The starting design was an antibody Fv set against an ASCH domain-containing protein from Schleiferilactobacillus. Its heavy-chain CDR-H3 ran alongside the target's N-terminal strand, with CDR-H1, CDR-H2 and the light chain gathered around it.

Target sequence: MQEWQLHLYQDQFDLLKAGTKTVEIRLRNSDIDKVQPMDIIHFVPAPEDGKHEVAAVVTDINTFDTFEQGLRHFPPTAVGSPAGTSVADMVQAMYKIYTPEQEAMKGVVFFTVNRIMSN

Starting design: VH: QVQLVQSGGGVVQPRRSLRLSCAASGFTFSGHAMHWVRQAPGKGLEWVAVIYRSGDLKYYADSVKGRFTVSRDNSKNTLYLQMNSLRAEDTSVYYCARAIRYEGDMPVNRSAMDTWGQGTLVTVSS VL: QPVLTQPPSASGSPGQRVTISCSGSSSNIGRSYVNWYQQLPGTAPKLLIYSNNNRPSGVPDRFSGSKSGTSASLAISGLQSEDEAVYYCAALDSIRLLDTVFGGGTKLTVL

Predicted complex (target, then binder):
């Protein structure tokens, strides 16, 4: 079991904390490819507020060549989009963060996570 | 200078309660997860609890779960351990400790404790 | 019983190299980072090694850590009299998710 820290924009952090978002999307790279099922991700807000975090267990990992391919496999609310958001609109939202060139070179990964609650 | 100063220990009878305090200075307290670790006289270290930055996530060792409550007040830079239903086996020096804070998206180790308080003795005797 | 097993004692002469073992399982050392703490007599523990092999600022490079499979090792080279202390290994245990487990400690004597 490895531990990781990942930043989420505040709106995505809030959705993860509430439990509506259960899937986080990243570009693949040599570091992110080391994440395995049963690892723990500590999510913190971006910009960093120095106060809040949510810990979650990685329960599933899915890789795709494109955001579009991956976004077809999950409800919009699971990936942090409003219900009824089209795949095309979600792809455009991803391109506000990443470039199509990065997507083509690296591919994408979808982490399904389950929040860790106090015992 | 990074510092954790502890208070609140003493001698108590079994089944009574005690609250420990750990006052932080010299760093951004709200940015760090905090731990309690105890050490019975002549024995090794035993992890007790962790509380994450906002106080929302708390985790306890089985030996204290249901009896101890960890809490924090980020406005006062203070960590607390409320110890209820005390038993003789709870007799220990109690340490508060700060977890390392990490920047950026990276592998982390929240169980690495880079700063420790001086320790507070709690004696539970009849 | 501590979850991680360490020898209860170790010894060496000044200038020598000593190693302290820490044995665990696939649920802790096998999957998680290992940390080492030094506890000088009458004092609080001090972080010595974190994440298997990293030294915090101020820890001399004669202290080193390693991990293989379900075991970890702390090595101290150029042994000095001030190294006389109790050394603890620690790791997360995945059976309980966020629990930290400690070894029983190894008392190092400098002869």
């Amino acid at each position: 079991m490895q531990e990781w820290q990942l930043h989420l924009y505040q709106d995505q952090f809030d959705l993860l904390k509430a439990g509506t978002k259960t899937v986080e999307i990243r570009l693949r790279n040599s570091d992110i490819d080391k994440v395995q099922p049963m690892d723990i991700i500590h999510f913190v807000p971006a910009p960093e507020d120095g106060k809040h975090e949510v810990a979650a267990v990685v329960t599933d990992i899915n890789t795709f060549d494109t955001f579009e391919q991956g976004l077809r496999h999950f409800p919009p609310t699971a990936v942090g989009s409003p219900a009824g958001t089209s795949v095309a609109d979600m792809v455009q939202a991803m391109y506000k963060i990443y470039t199509p060139e990065q997507e083509a070179m690296k591919g994408v990964v979808f982490f399904t996570v389950n929040r860790i609650m106090s015992n | 200078q990074v510092q954790l100063v502890q208070s609140g220990g003493g001698v108590v009878q079994p089944r009574r309660s005690l609250r420990l305090s750990c006052a932080a200075s010299g760093f951004t307290f709200s940015g760090h997860a905090m731990h309690w670790v105890r050490q019975a006289p002549g024995k090794g270290l035993e992890w007790v609890a962790v509380i994450y930055r906002s106080g929302d996530l708390k985790y306890y060792a089985d030996s204290v779960k249901g009896r101890f409550t960890v809490s924090r007040d980020n406005s006062k830079n203070t960590l607390y351990l409320q110890m209820n239903s005390l038993r003789a086996e709870d007799t220990s020096v109690y340490y508060c400790a700060r977890a390392i804070r990490y920047e950026g998206d990276m592998p982390v180790n929240r169980s690495a404790m880079d700063t420790w308080g001086q320790g507070t003795l709690v004696t539970v005797s009849s | 019983q501590p979850v991680l097993t360490q020898p209860p004692s170790a010894s060496g002469s000044p200038g020598q190299r000593v190693t302290i073992s820490c044995s665990g399982s696939s649920s802790n050392i096998g999957r998680s980072y290992v940390n080492w703490y030094q506890q000088l007599p009458g004092t609080a523990p001090k972080l010595l090694i974190y994440s298997n092999n990293n030294r915090p600022s101020g820890v001399p490079d004669r202290f080193s850590g390693s991990k293989s499979g379900t075991s970890a090792s702390l090595a101290i080279s150029g042994l000095q009299s001030e190294d006389e202390a109790v050394y603890y290994c620690a790791a997360l245990d995945s059976i309980r998710l966020l629990d930290t487990v400690f070894g029983g400690g190894t008392k190092l004597t400098v002869l």

Numbering runs sequentially along each chain. CDR-H3 paired backbone to backbone with the target's E3 and Q5. CDR-H1 and CDR-H2 met the target's E48–E53 loop, CDR-H2 also followed its I116–N119 tail, and the light chain covered its M1 and Q2. Every structure here, and every gain, loss or tie, was computed rather than measured.

The first mutant combined heavy-chain Y59L, Y102F, P107D and S111T. Y59 had rested on the target's S118 and N119, Y102 had made a backbone hydrogen bond to Q5, P107 had leaned on W4, and S111 had grazed E3. This sequence was predicted to bind far more loosely than the start, which remained the current lead. No reliable bound structure emerged, so no single substitution could be blamed.

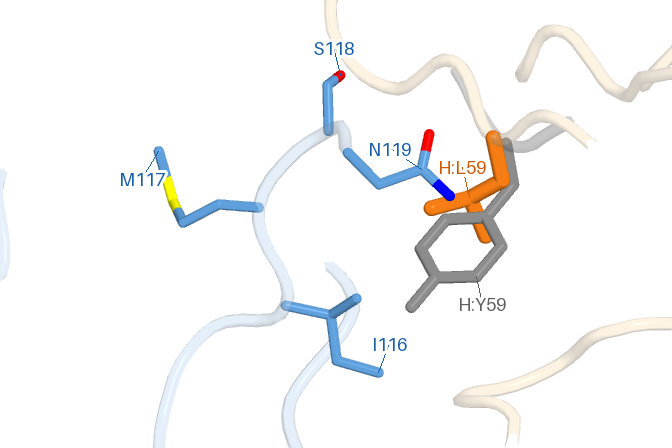
Heavy-chain Y59L beside target I116–N119, with the old side chain in gray, the new one in orange and target residues in blue. The close-ups each come from a single predicted structure, whose polar contacts are dashed; the text follows the consensus of the predictions, so the two can differ.

Heavy-chain G104Q added a side chain to a CDR-H3 glycine whose backbone hydrogen-bonded to the target's Q5. In the model, it seemed to hurt binding. The glutamine only brushed Q5 and the bond was gone, suggesting that a long side chain disturbs the loop's close approach.

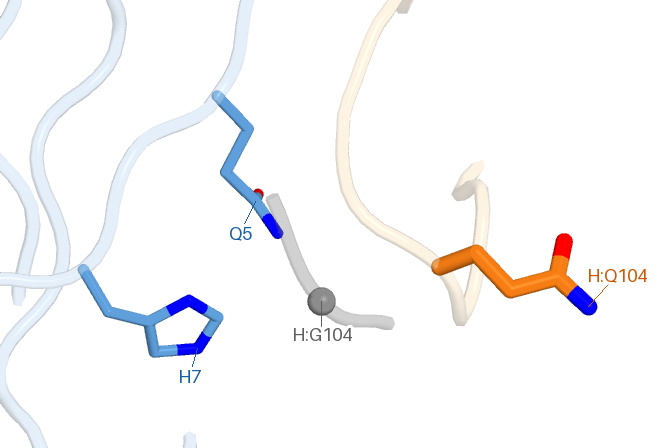
Heavy-chain G104Q near target Q5 and H7.

Next came heavy-chain R53N, S54W, G104S and R110K. R53 had formed salt bridges with the target's E48 and E53, S54 had paired with K51's backbone, G104 had bonded to Q5, and R110 had engaged E3, Q5, H42 and E53. Together they left predicted affinity about the same, and the lead stood. N53 gave up the salt bridges, while W54 lay against the target's K51 and H52, possibly compensating. K110 kept the bridge to E53, and the small S104 preserved the bond to Q5.

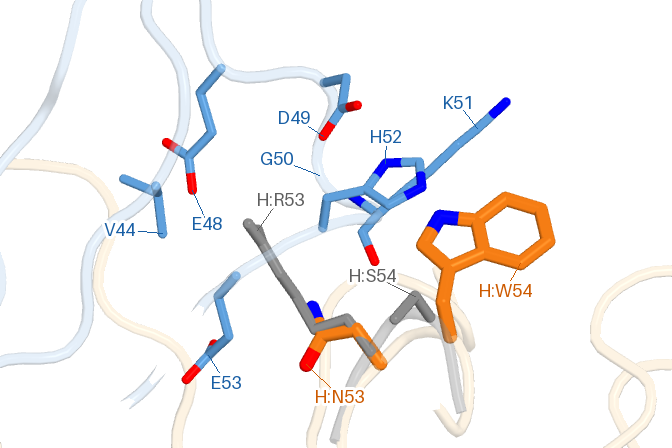
Heavy-chain R53N and S54W at the target's E48–E53 loop.

Heavy-chain D105Y replaced a CDR-H3 aspartate that touched the target's L6, hydrogen-bonded to H7 and formed a salt bridge with R26. The tyrosine version was predicted to bind more loosely. Only the L6 contact survived, and heavy-chain G31 and Y102 also lost hydrogen bonds. A compact acid probably suits the target's histidine and arginine better than a bulky neutral ring.

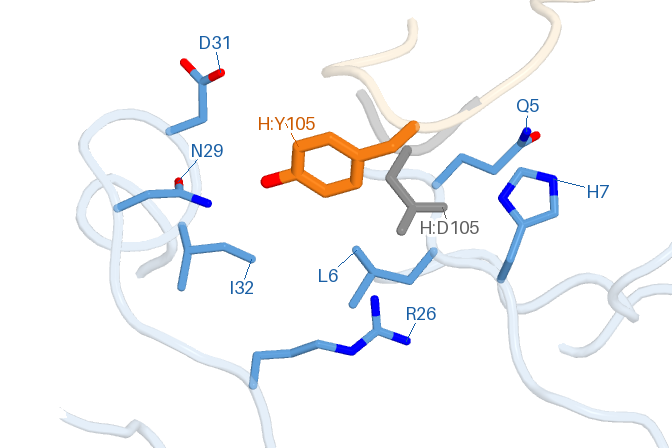
Heavy-chain D105Y near target L6, H7 and R26.

Light-chain R31K and S94P altered two residues lying against the target's M1, with R31 also bonding to its backbone. The pair seemed to hurt modelled binding. K31 held on and added a backbone bond to the target's Q2, but P94 hardly reached M1 and light-chain S32 lost its bond there. A looser hold on the N-terminus may explain the drop.

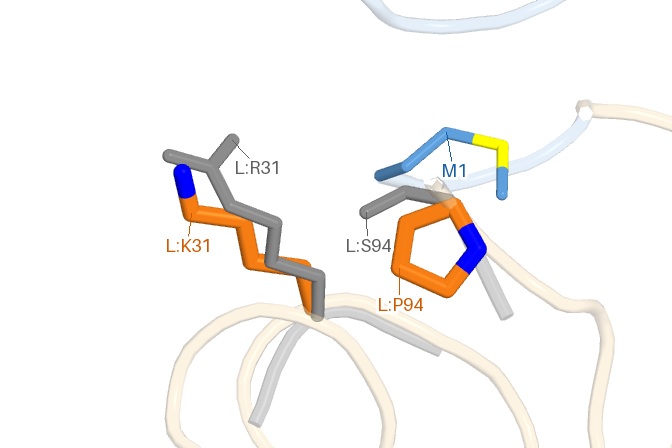
Light-chain R31K and S94P around target M1.

Heavy-chain S54H and Y59N changed CDR-H2 where it met the target's K51 and H52 and, farther along, S118 and N119. Predicted affinity fell sharply. The complex could not be modelled with confidence, leaving no contacts to explain why.

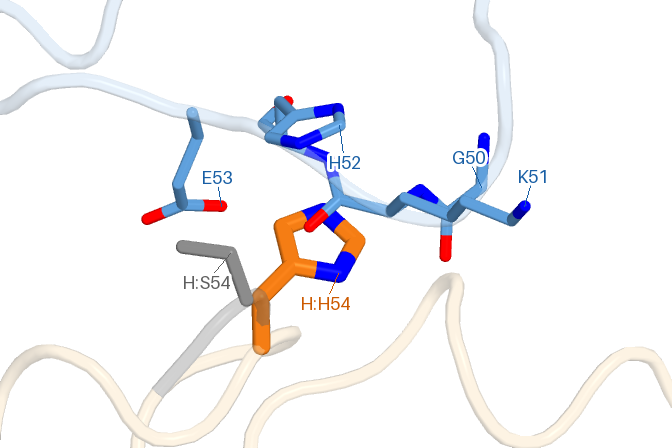
Heavy-chain S54H beside target G50–E53.

Heavy-chain S54I and G104M replaced small residues whose backbones bonded to the target's K51 and Q5, respectively. This sequence was expected to bind more loosely. I54 sat against K51 and H52, and M104 skimmed Q5 and H7, but both bonds disappeared. The methionine echoed the earlier glutamine, although its share of the loss was not isolated.

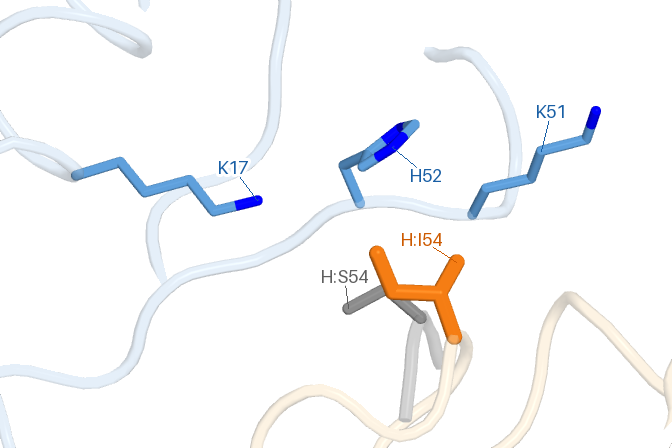
Heavy-chain S54I near target K17, K51 and H52.

Heavy-chain Y52W and light-chain L97Y enlarged residues that rested on the target's H42 and E53 and on its I116, respectively. The calculation suggested weaker binding. Both kept their partners, and Y97 also reached the target's V57, but heavy-chain G31 lost its bond to G50 and heavy-chain R53 slipped off K51. The extra bulk may have nudged the binder away from that loop.

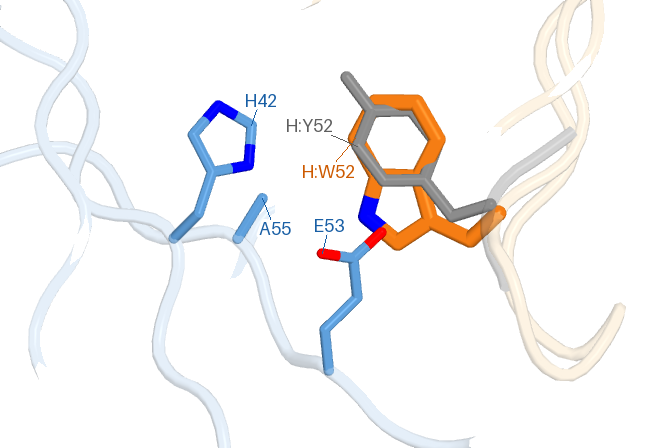
Heavy-chain Y52W near target H42, E53 and A55.

Another mutant joined heavy-chain G31T, D56A and Y102N with light-chain Y33S. The old residues had bonded to the target's G50, K17 and S118, Q5, and Q2, in that order. Predicted affinity was roughly conserved, and the lead was unchanged. A56 lost the K17 salt bridge, and T31 and N102 lost their backbone bonds. S33 still bonded to Q2, and light-chain R31 picked up the target's M38. The lost interactions were apparently dispensable in this combination.

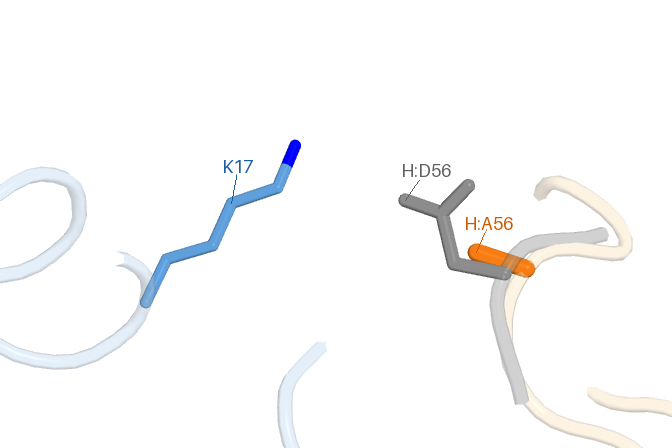
Heavy-chain D56A near target K17.

Heavy-chain G104R put a long, charged side chain on the glycine that bonded to the target's Q5. It was predicted to bind more loosely. Like glutamine and methionine, arginine made only glancing contact and lost the bond. Since serine had kept it, size looked like the common problem.

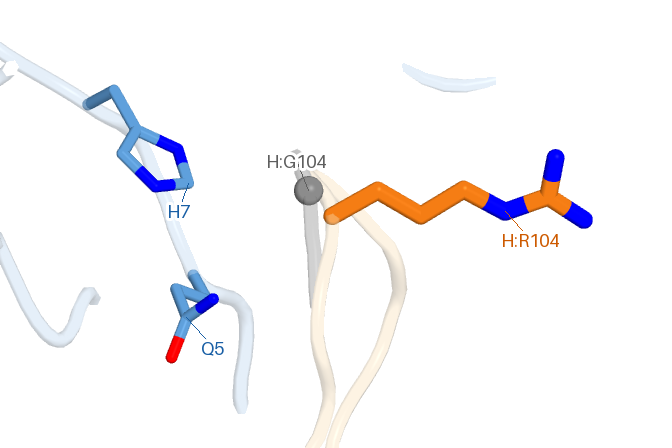
Heavy-chain G104R near target Q5 and H7.

Heavy-chain M106Q changed a CDR-H3 residue paired with the backbone of the target's Q5. It seemed to help modelled binding greatly, and this mutant became the current lead. The pairing persisted, while heavy-chain R53 gained contact with the target's G50 and heavy-chain R101 lost its salt bridge to E48. Those shifts did not explain such a large gain. Perhaps a polar side chain suited a position that engaged the target through its backbone.

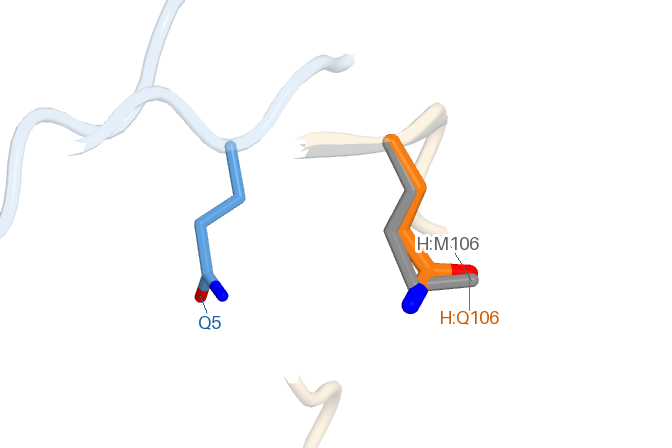
Heavy-chain M106Q beside target Q5.

On that background came heavy-chain E103S and P107R. E103 had scarcely met the target's Q5, and P107 had leaned on W4. The pair improved predicted affinity and was carried forward. S103 remained peripheral, while R107 kept the W4 contact and hydrogen-bonded to the target's Q2, which light-chain Y33 released. Arginine's reach offers a plausible explanation, though removing the glutamate may also have mattered.

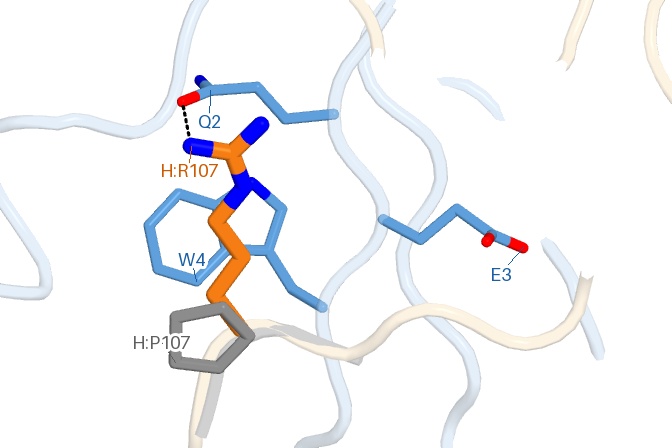
Heavy-chain P107R along target Q2, E3 and W4.

Heavy-chain Y59F and S103V were then combined with light-chain S94A and L97Q. Y59 had touched the target's S118 and N119, S103 had grazed Q5, S94 had met M1, and L97 had covered V57 and I116. This sequence was predicted to bind more loosely than the current lead. F59 shifted along the tail and V103 stayed marginal, but A94 and Q97 had no lasting contacts, and heavy-chain L57 left I116. Uncovering that hydrophobic patch was one likely cost.

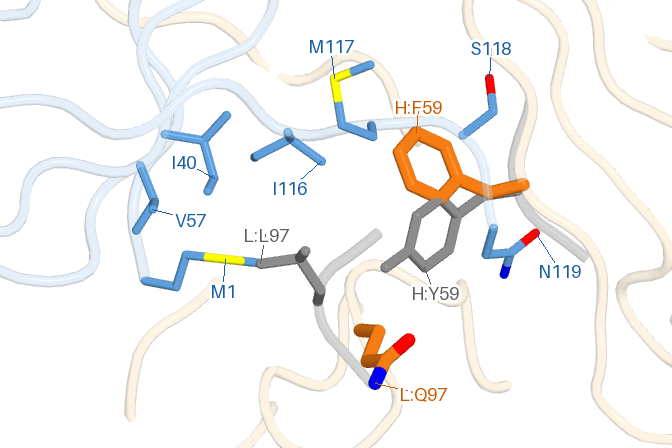
Heavy-chain Y59F and light-chain L97Q near target V57 and I116–N119.

Light-chain S32W and S94T replaced serines at the target's M1, the first bonded to its backbone and the second resting against it. Modelled binding suffered badly. W32 spread over the target's M1, Q2, E3 and I40 but lost the hydrogen bond, and both T94 and light-chain L92 came off M1. Heavy-chain R107 lost its bond to Q2 and sat near the target's like-charged K34. The large ring may have crowded the N-terminus.

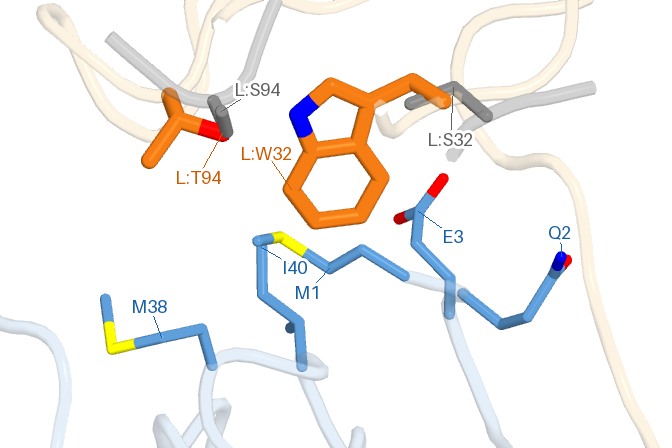
Light-chain S32W and S94T near target M1–E3 and I40.

Heavy-chain Y59S and V108I changed the tyrosine on the target's tail and a valine that paired with E3 and touched W4. Predicted affinity was severely compromised. I108 kept its contacts and added the target's H42, but S59 lost the tail, and heavy-chain R53 lost its hold on G50–H52. Losing the aromatic ring was a plausible cause, although Y59 was never changed alone.

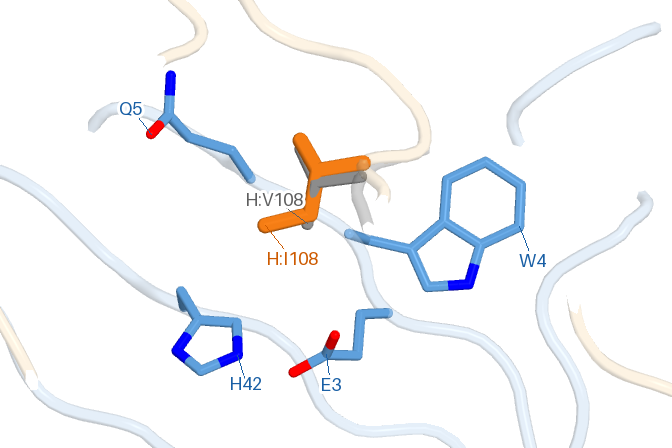
Heavy-chain V108I near target E3, W4, Q5 and H42.

Heavy-chain G31Y, I100P and R110Y were tried with light-chain S94A. G31 now only brushed the target's G50, I100 had no steady partner, R110 engaged E3, Q5, H42 and E53, and S94 touched M1. This sequence was predicted to bind more tightly and became the current lead. Y31 lay across the target's E48 and G50, and A94 stayed on M1. Y110 gave up the E53 salt bridge but kept the E3 and Q5 bonds and the H42 contact, while heavy-chain R53 gained a bond to Q5. P100 had no direct contact. Aromatic packing or a stiffer loop may have helped, but none of the substitutions was isolated.

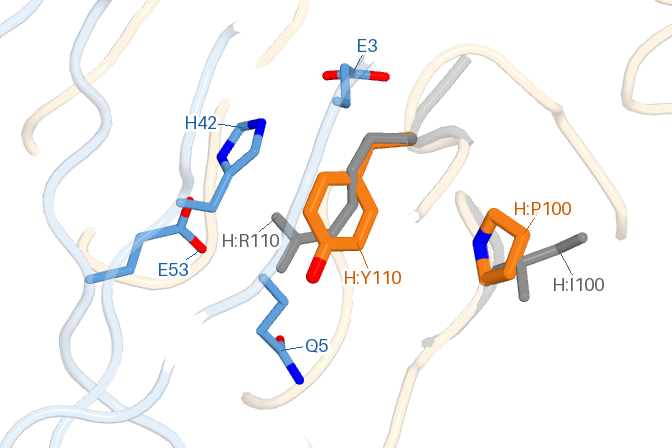
Heavy-chain R110Y and I100P near target E3, Q5, H42 and E53.

That mutant was the best overall, with a confidently modelled interface and far better predicted binding than the start. It carried heavy-chain G31Y, I100P, E103S, M106Q, P107R and R110Y, plus light-chain S94A.

Final design: VH: QVQLVQSGGGVVQPRRSLRLSCAASGFTFSYHAMHWVRQAPGKGLEWVAVIYRSGDLKYYADSVKGRFTVSRDNSKNTLYLQMNSLRAEDTSVYYCARAPRYSGDQRVNYSAMDTWGQGTLVTVSS VL: QPVLTQPPSASGSPGQRVTISCSGSSSNIGRSYVNWYQQLPGTAPKLLIYSNNNRPSGVPDRFSGSKSGTSASLAISGLQSEDEAVYYCAALDAIRLLDTVFGGGTKLTVL

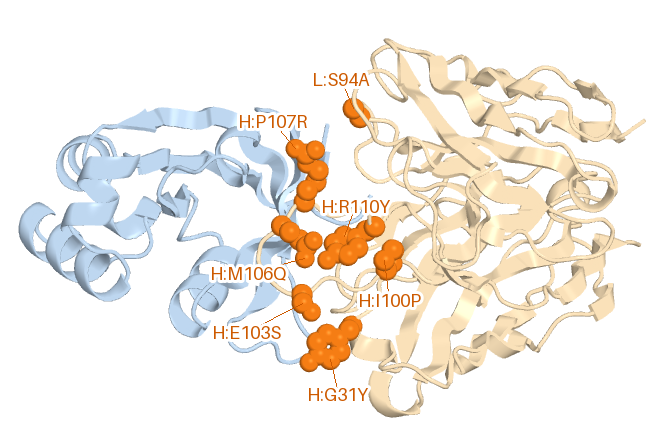
The whole final complex, with the target in pale blue, the binder in pale orange and side chains that differ from the start as orange spheres.

For this target, the predictions favor a CDR-H3 that pairs closely with the backbone of E3 and Q5. On the heavy chain, that meant a tiny residue at 104, aspartate at 105 facing the target's H7 and R26, and glutamine at 106, the clearest single gain. Arginine at 107 and tyrosines at 31 and 110 were favored as parts of combinations, though R107 ended up close to the target's K34.

Around that core, the predictions favor keeping heavy-chain Y59 and L57 on the target's tail, light-chain L97 on its V57 and I116, and small light-chain residues at 32 and 94 near its M1. Salt bridges to the target's K17, E48 and E53 appeared negotiable. They argue against long side chains at heavy-chain 104, losing the acid at 105, and added bulk that gains contact at the expense of nearby backbone hydrogen bonds.